# Variants of a minibinder against a bacterial microcompartment protein

The target was a member of the bacterial microcompartment protein family.

Target sequence: MATQAIGILETKGLIALVQGTDAMLKSANVEVAGPMTGVGSALVSVTIRGDVAAVKAAIETGADSASQHGEVVSAHVIARPHEDTETIIPHSQAAAKPAAKRSAK

Starting binder sequence: PPPADIDFSAPSGVVAPGKRGNRAAHRIEGDRIRLTLTLRRRLYEIEVPDDEESERDLRQFVREVLALN

Predicted starting complex, target first:
């Protein structure tokens, strides 16, 4: 029941992204969660997954490496909650959690 | 040294290896371009929309990658 965190690194230009991804994979026990994707305007992103600590370390290292080769637009780590916990937590069927409160976290 | 130009009019293809044997190959699948890149013996997959902006960006990207140390 391992919780996988997700890291997302977004850059302007694929060179920075590839260099950042290389650094991430070398520096931590993470894996790429799919192809790098672009959306136009030279914006491209990559998603990694792994333990939350590994993903945090990887994203820090990857963003630093990528910034040496181009502009880093964003770097995020999303700790992935257990899906059951999020569904069941107190507002499982009826006890509504204000979504904004959870989103603010 | 052979230039690294992708020909997007072809449904797939490889480009000449770069300075350090870096390689790139593309495949057009529907409205997406899939690029497979070997850089410093590490494989990367890139997937972008098949539009003029993305094709221009990928062409420039491949030229830069194949020149990397």
């Amino acid at each position: 029941m391992a919780t996988q965190a997700i890291g997302i690194l977004e850059t302007k230009g694929l060179i920075a992204l590839v260099q950042g991804t290389d650094a991430m994979l070398k520096s931590a026990n993470v894996e790429v969660a799919g192809p790098m994707t672009g959306v136009g305007s030279a914006l491209v992103s990559v998603t990694i997954r792994g333990d939350v600590a590994a993903v945090k370390a990887a994203i820090e290292t990857g963003a630093d490496s990528a910034s040496q080769h181009g502009e880093v637009v964003s770097a995020h780590v999303i700790a992935r909650p257990h899906e059951d916990t999020e569904t069941i937590i107190p507002h499982s069927q009826a006890a509504a959690k204000p979504a904004a409160k959870r989103s603010a976290k | 040294p052979p230039p690294a130009d992708i020909d997007f009019s072809a449904p797939s293809g490889v480009v000449a290896p770069g300075k350090r044997g870096n390689r790139a190959a593309h495949r057009i699948e529907g409205d997406r371009i899939r690029l497979t890149l070997t850089l410093r013996r590490r494989l990367y997959e890139i997937e972008v929309p098949d539009d003029e902006e993305s094709e221009r960006d990928l062409r420039q990207f491949v030229r830069e990658v194949l020149a990397l140390n």

All structures and effects on binding were predicted by computation, and none was measured.

## Round 1: V48L

The replacement V48L, in the binder's fourth strand, was predicted to strengthen binding greatly. Valine had only grazed target G38, whereas leucine also reached lightly to target L14 and V44. Binder P49 settled against target G38, and binder D57 gained contact with target G13 and a hydrogen bond to the target backbone at L14. The longer side chain probably seated this whole region better. This variant became the template, the design on which further replacements were made.

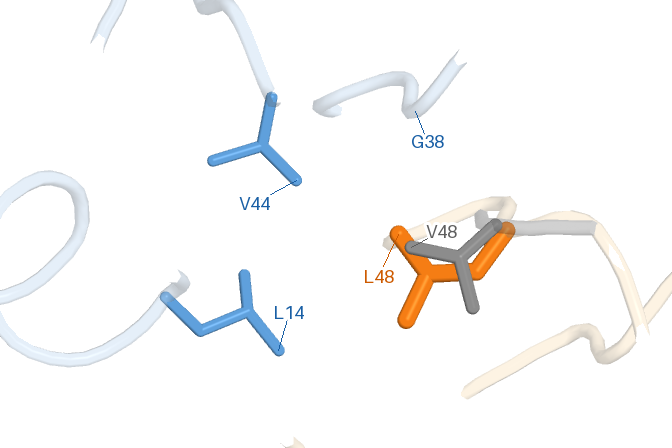
V48L with target L14, G38 and V44 in blue, the old side chain in gray overlaid on the new pose, and the new one in orange. These views use one predicted model apiece and draw its polar contacts as dashes; the text follows the consensus of the predictions, so the two can differ.

## Round 2: D57E

D57E, in the binder's first helix, ranked worse than the template. Aspartate had rested against target G13 and hydrogen-bonded to the backbone of target L14; glutamate merely brushed these residues and target A42. The salt bridge from binder R40 to target D22 also disappeared. The extra methylene probably carried the carboxylate past its backbone partner, and D57 stayed.

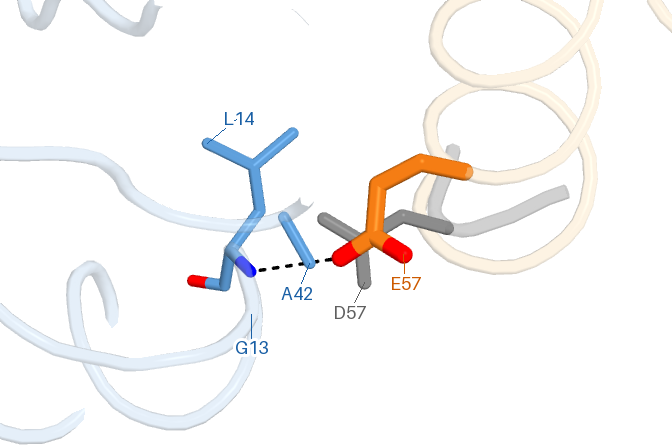
D57E beside target G13, L14 and A42.

## Round 3: Q60H

Q60H, in the same helix, was predicted to be neutral. Histidine lay against target I15 as glutamine had, and binder D57 added a contact with target L14. Either side chain apparently covered the isoleucine adequately, and the template was unchanged.

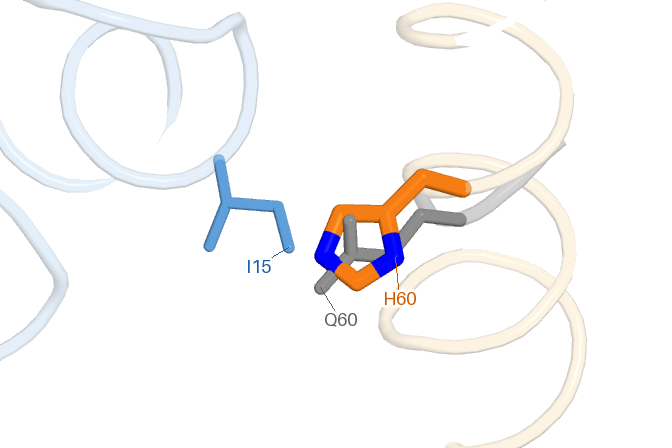
Q60H next to target I15.

## Round 4: E47Q and E64M

Together, E47Q in the fourth strand and E64M in the helix were expected to hurt. Q47 kept the contact with target P35 and the backbone hydrogen bonds to target M36 and G38, while M64 still met target I15. Losses elsewhere included the bridge from binder R40 to target D22 and binder E53's packing against target S41. Neither replacement could be blamed alone, and neither was kept.

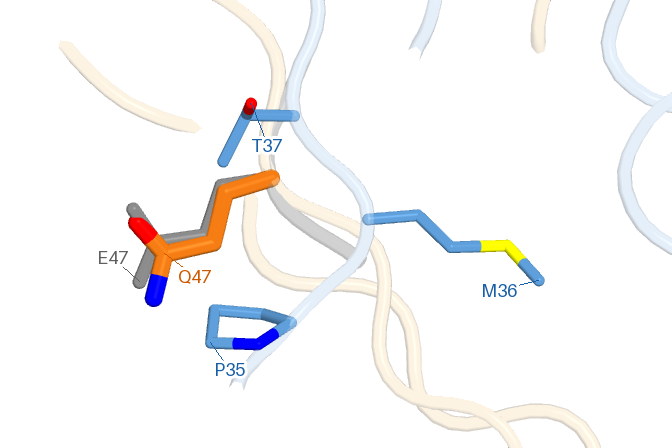
E47Q with target P35, M36 and T37.

## Round 5: E45I

The fourth-strand variant E45I was expected to be a weaker binder. Like glutamate, isoleucine leaned on target P35 and paired through its backbone with target M36. Binder R40 lost its bridge to target D22, and binder L48 took over from P49 against target G38. The unchanged contacts at position 45 offered no explanation, and the template kept E45.

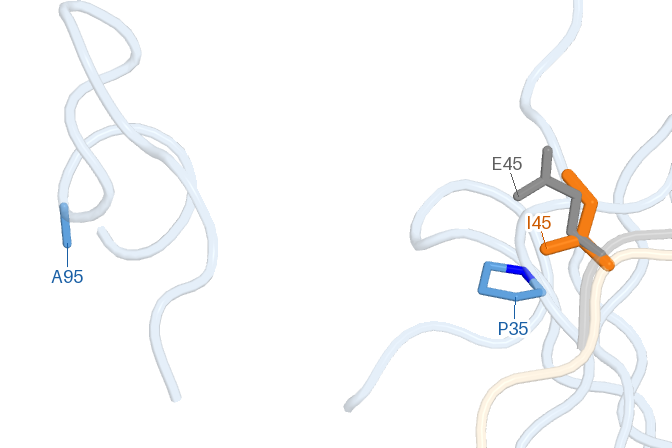
E45I with target P35 and A95.

## Round 6: I46V and E47D

Shortening neighbouring strand residues with I46V and E47D was predicted to be beneficial. V46 still contacted target L14 and M36. D47 retained the backbone hydrogen bonds to target M36 and G38 but no longer rested on target P35, and binder L58 eased away from target L14. These contacts did not account for the gain. Both replacements entered the template, with their separate contributions unknown.

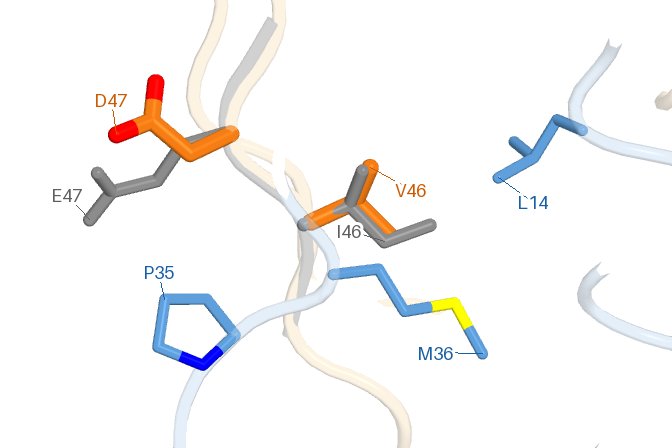
I46V and E47D alongside target L14, P35 and M36.

## Round 7: E45I

On the updated template, E45I ranked about the same. The contact with target P35 and the backbone pairing with target M36 persisted, and this time nothing was lost elsewhere. Its earlier cost therefore seemed to depend on the surrounding sequence. The replacement was not carried forward.

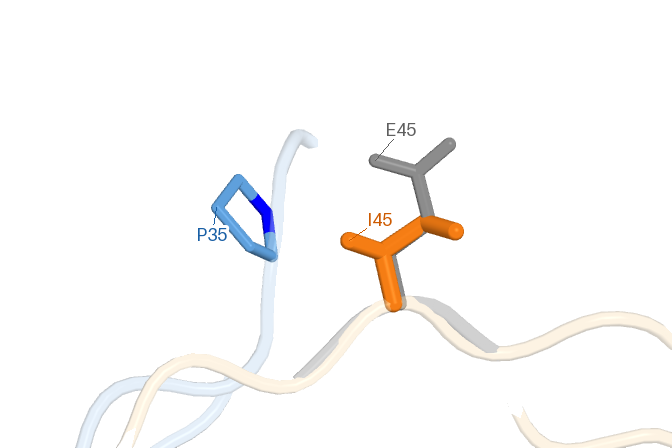
E45I beside target P35.

## Round 8: L48N and D57N

Combining L48N in the strand with D57N in the helix was predicted to be strongly deleterious. N48 traded light contacts with target G38 and V44 for a hydrogen bond to the G38 backbone. N57 left target G13 and L14 and bonded to the backbone of target S41, while binder R32 and R40 lost their polar links to the target. The new bonds apparently could not make up for the lost interactions, and the pair was dropped.

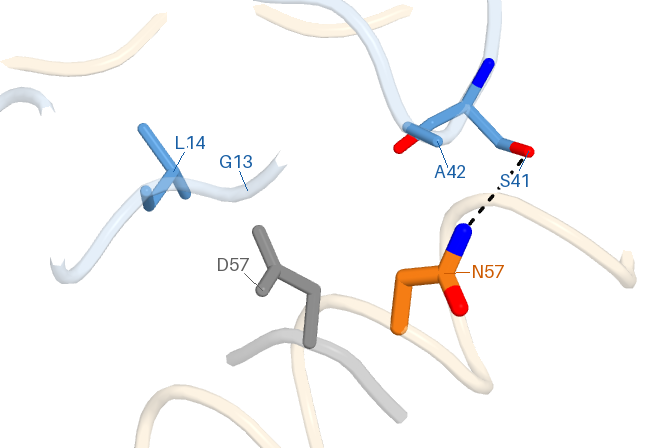
D57N among target G13, L14, S41 and A42.

## Round 9: L37M and E53Y

L37M in the third strand, with E53Y in the helix, ranked far worse. Leucine had skimmed target L14 and V18, but methionine found no lasting partner. Tyrosine hydrogen-bonded to the target backbone at L43, where glutamate had used S41. Binder R32, V46 and D57 also lost contacts. The bulky ring may have disturbed the fit along this target loop, although its effect was not isolated. The template stood.

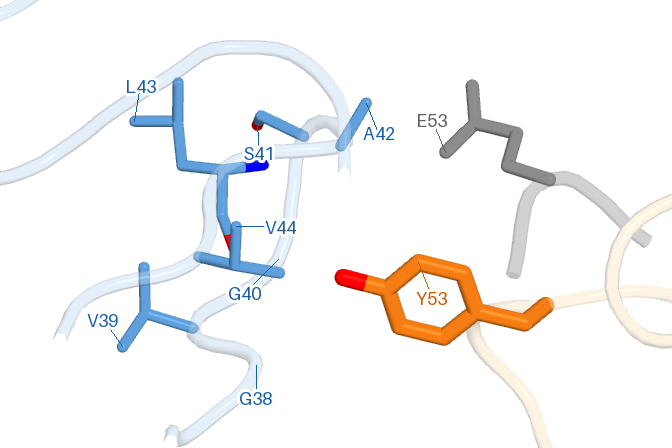
E53Y with the target stretch from G38 to V44.

## Round 10: E45D

E45D was expected to make little difference. Aspartate preserved the contact with target P35 and the backbone bond to target M36, although binder V46 slipped off target L14. This fitted a strand position that worked mainly through its backbone. E45 remained in the template.

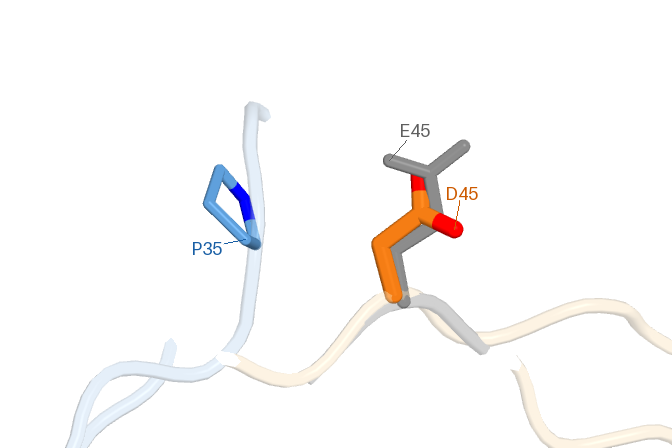
E45D next to target P35.

## Round 11: Y44V and E45F

The adjacent strand replacements Y44V and E45F were predicted to weaken binding sharply. Tyrosine had spanned target V18, T21 and M36, whereas valine reached only M36. F45 made the same contacts as glutamate. Losing the ring's reach to the target helix seemed the likelier cause, though phenylalanine may have contributed. Neither was adopted.

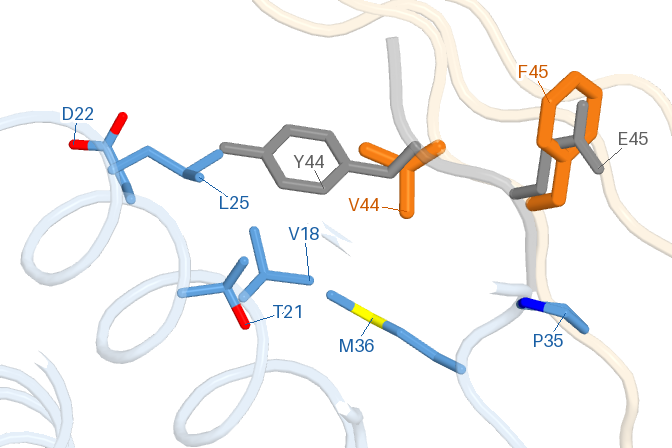
Y44V and E45F with target V18, T21, D22, L25, P35 and M36.

## Round 12: L37F and L58I

With L37F in the third strand and L58I in the helix, the design was expected to be a stronger binder. F37 sat against target V18, which leucine had only grazed, while I58 remained at the fringe of target L14. Binder D57 gained packing against target L14, and binder Y44 lost target T21. The ring plausibly filled the hydrophobic space better, but the credit belonged to the pair, and both joined the template.

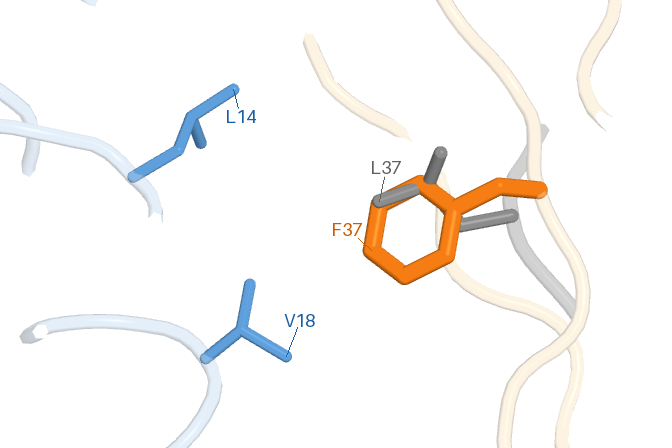
L37F beside target L14 and V18.

## Round 13: E64P

E64P, in the helix, was expected to hurt badly. Glutamate had lain against target I15; proline made no persistent contact, and binder Q60 and V65 also parted from I15. Proline lacks a backbone amide hydrogen and probably distorted the helix. A new contact between binder Y44 and target L25 did not compensate, and E64 was retained.

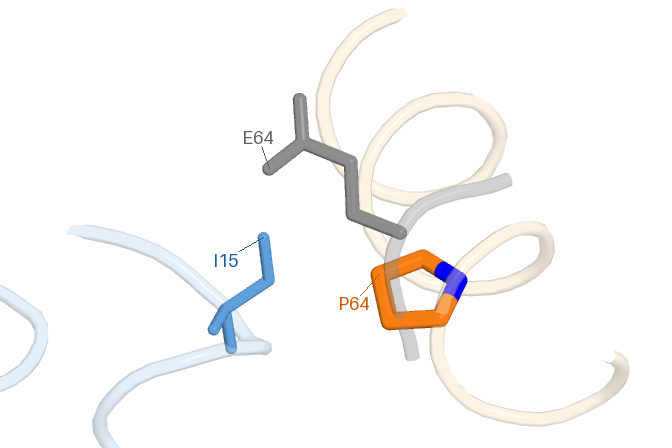
E64P with target I15.

## Round 14: L48N and I58W

L48N in the strand, paired with I58W in the helix, ranked far worse. N48 exchanged leucine's glancing contacts with target L14, T37 and V44 for a closer fit at target G38 and a hydrogen bond to the target G40 backbone. W58 pressed on target L14, but binder R32 and P49 lost hold of target G38. Both designs containing N48 fared poorly, suggesting that a polar amide suited this nonpolar spot badly, although it was never tested alone. The template was kept.

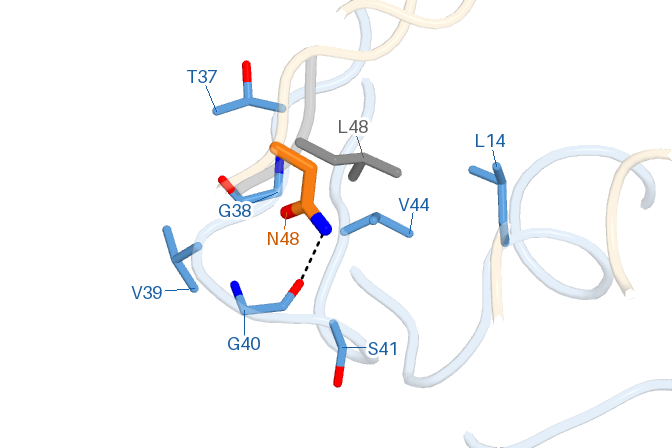
L48N amid target L14, T37 through S41, and V44.

## Round 15: R40P and E53R

R40P in a binder loop and E53R in the helix were together predicted to be highly deleterious. Proline removed the salt bridge to target D22, along with a potentially repulsive approach to target K26. R53 kept target A42 but lost target S41, and binder D57 came away from target G13 and L14. Disruption at either site could have explained the result, and both replacements were discarded.

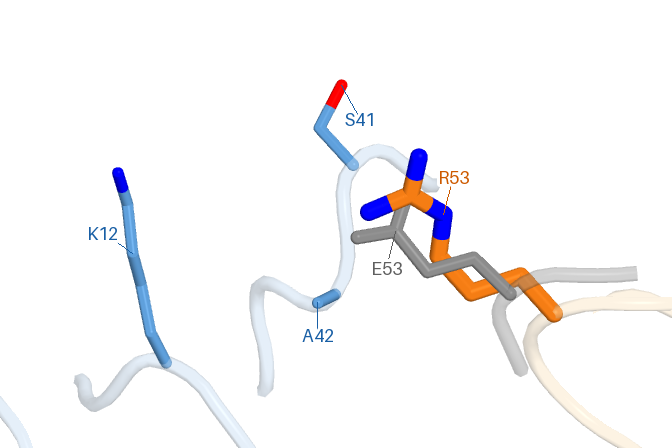
E53R near target K12, S41 and A42.

## Round 16: R32M and I58Q

The variant carrying R32M in the third strand and I58Q in the helix was expected to be a much weaker binder. Methionine only brushed target G38 and could not supply arginine's hydrogen bond to its backbone. Q58 still skirted target L14, but binder D57 lost its packing there, while binder P49 and D51 gained contact with target G40. The missing bond, a polar group beside leucine, or both may have been responsible. Neither replacement was kept.

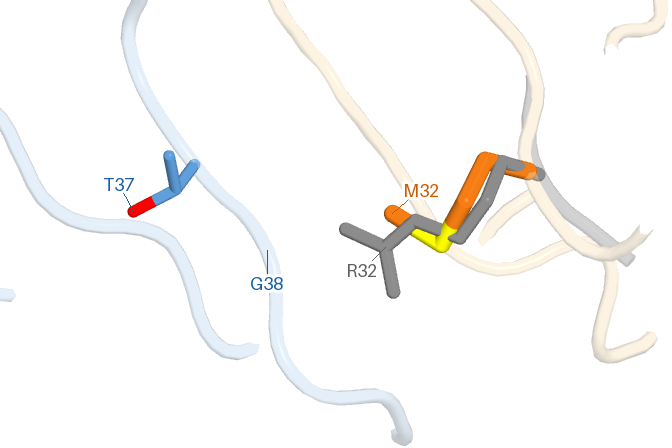
R32M beside target T37 and G38.

## The best design and what the target favored

The best design came from round 12 and ranked far better than the start, with a confidently predicted interface. It carried L37F, I46V, E47D, V48L and L58I.

Final binder sequence: PPPADIDFSAPSGVVAPGKRGNRAAHRIEGDRIRLTFTLRRRLYEVDLPDDEESERDIRQFVREVLALN

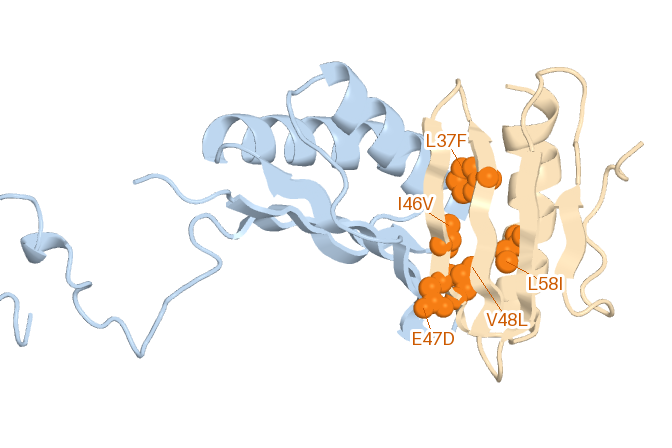
The whole final complex, with the target in pale blue, the binder in pale orange and the side chains that differ from the start as orange spheres.

The predictions favored a binder strand whose backbone, at positions 45 and 47, paired with target M36 and G38. Around it, they favored hydrophobic cover for target L14, I15, V18 and M36, supplied by binder F37, Y44, V46, L48 and F61. Leucine at 48 was the only gain traced to a single replacement, and F61 was never varied. An intact helix held binder Q60, E64 and V65 against target I15.

The preferred polar contacts were a short carboxylate at binder 57 for the target L14 backbone, arginine at 32 for the target G38 backbone, arginine at 40 for target D22, and glutamate at 53 beside target S41. Only position 57 among these was probed alone. Binder 60 tolerated histidine, and 45 tolerated aspartate or, depending on the template, isoleucine.

The predictions argued against proline at binder 64 and a longer acid at 57. On the less certain evidence of paired replacements, they also disfavored polar residues at 48 or 58, tryptophan at 58, bulky residues at 53 and a small side chain at 44.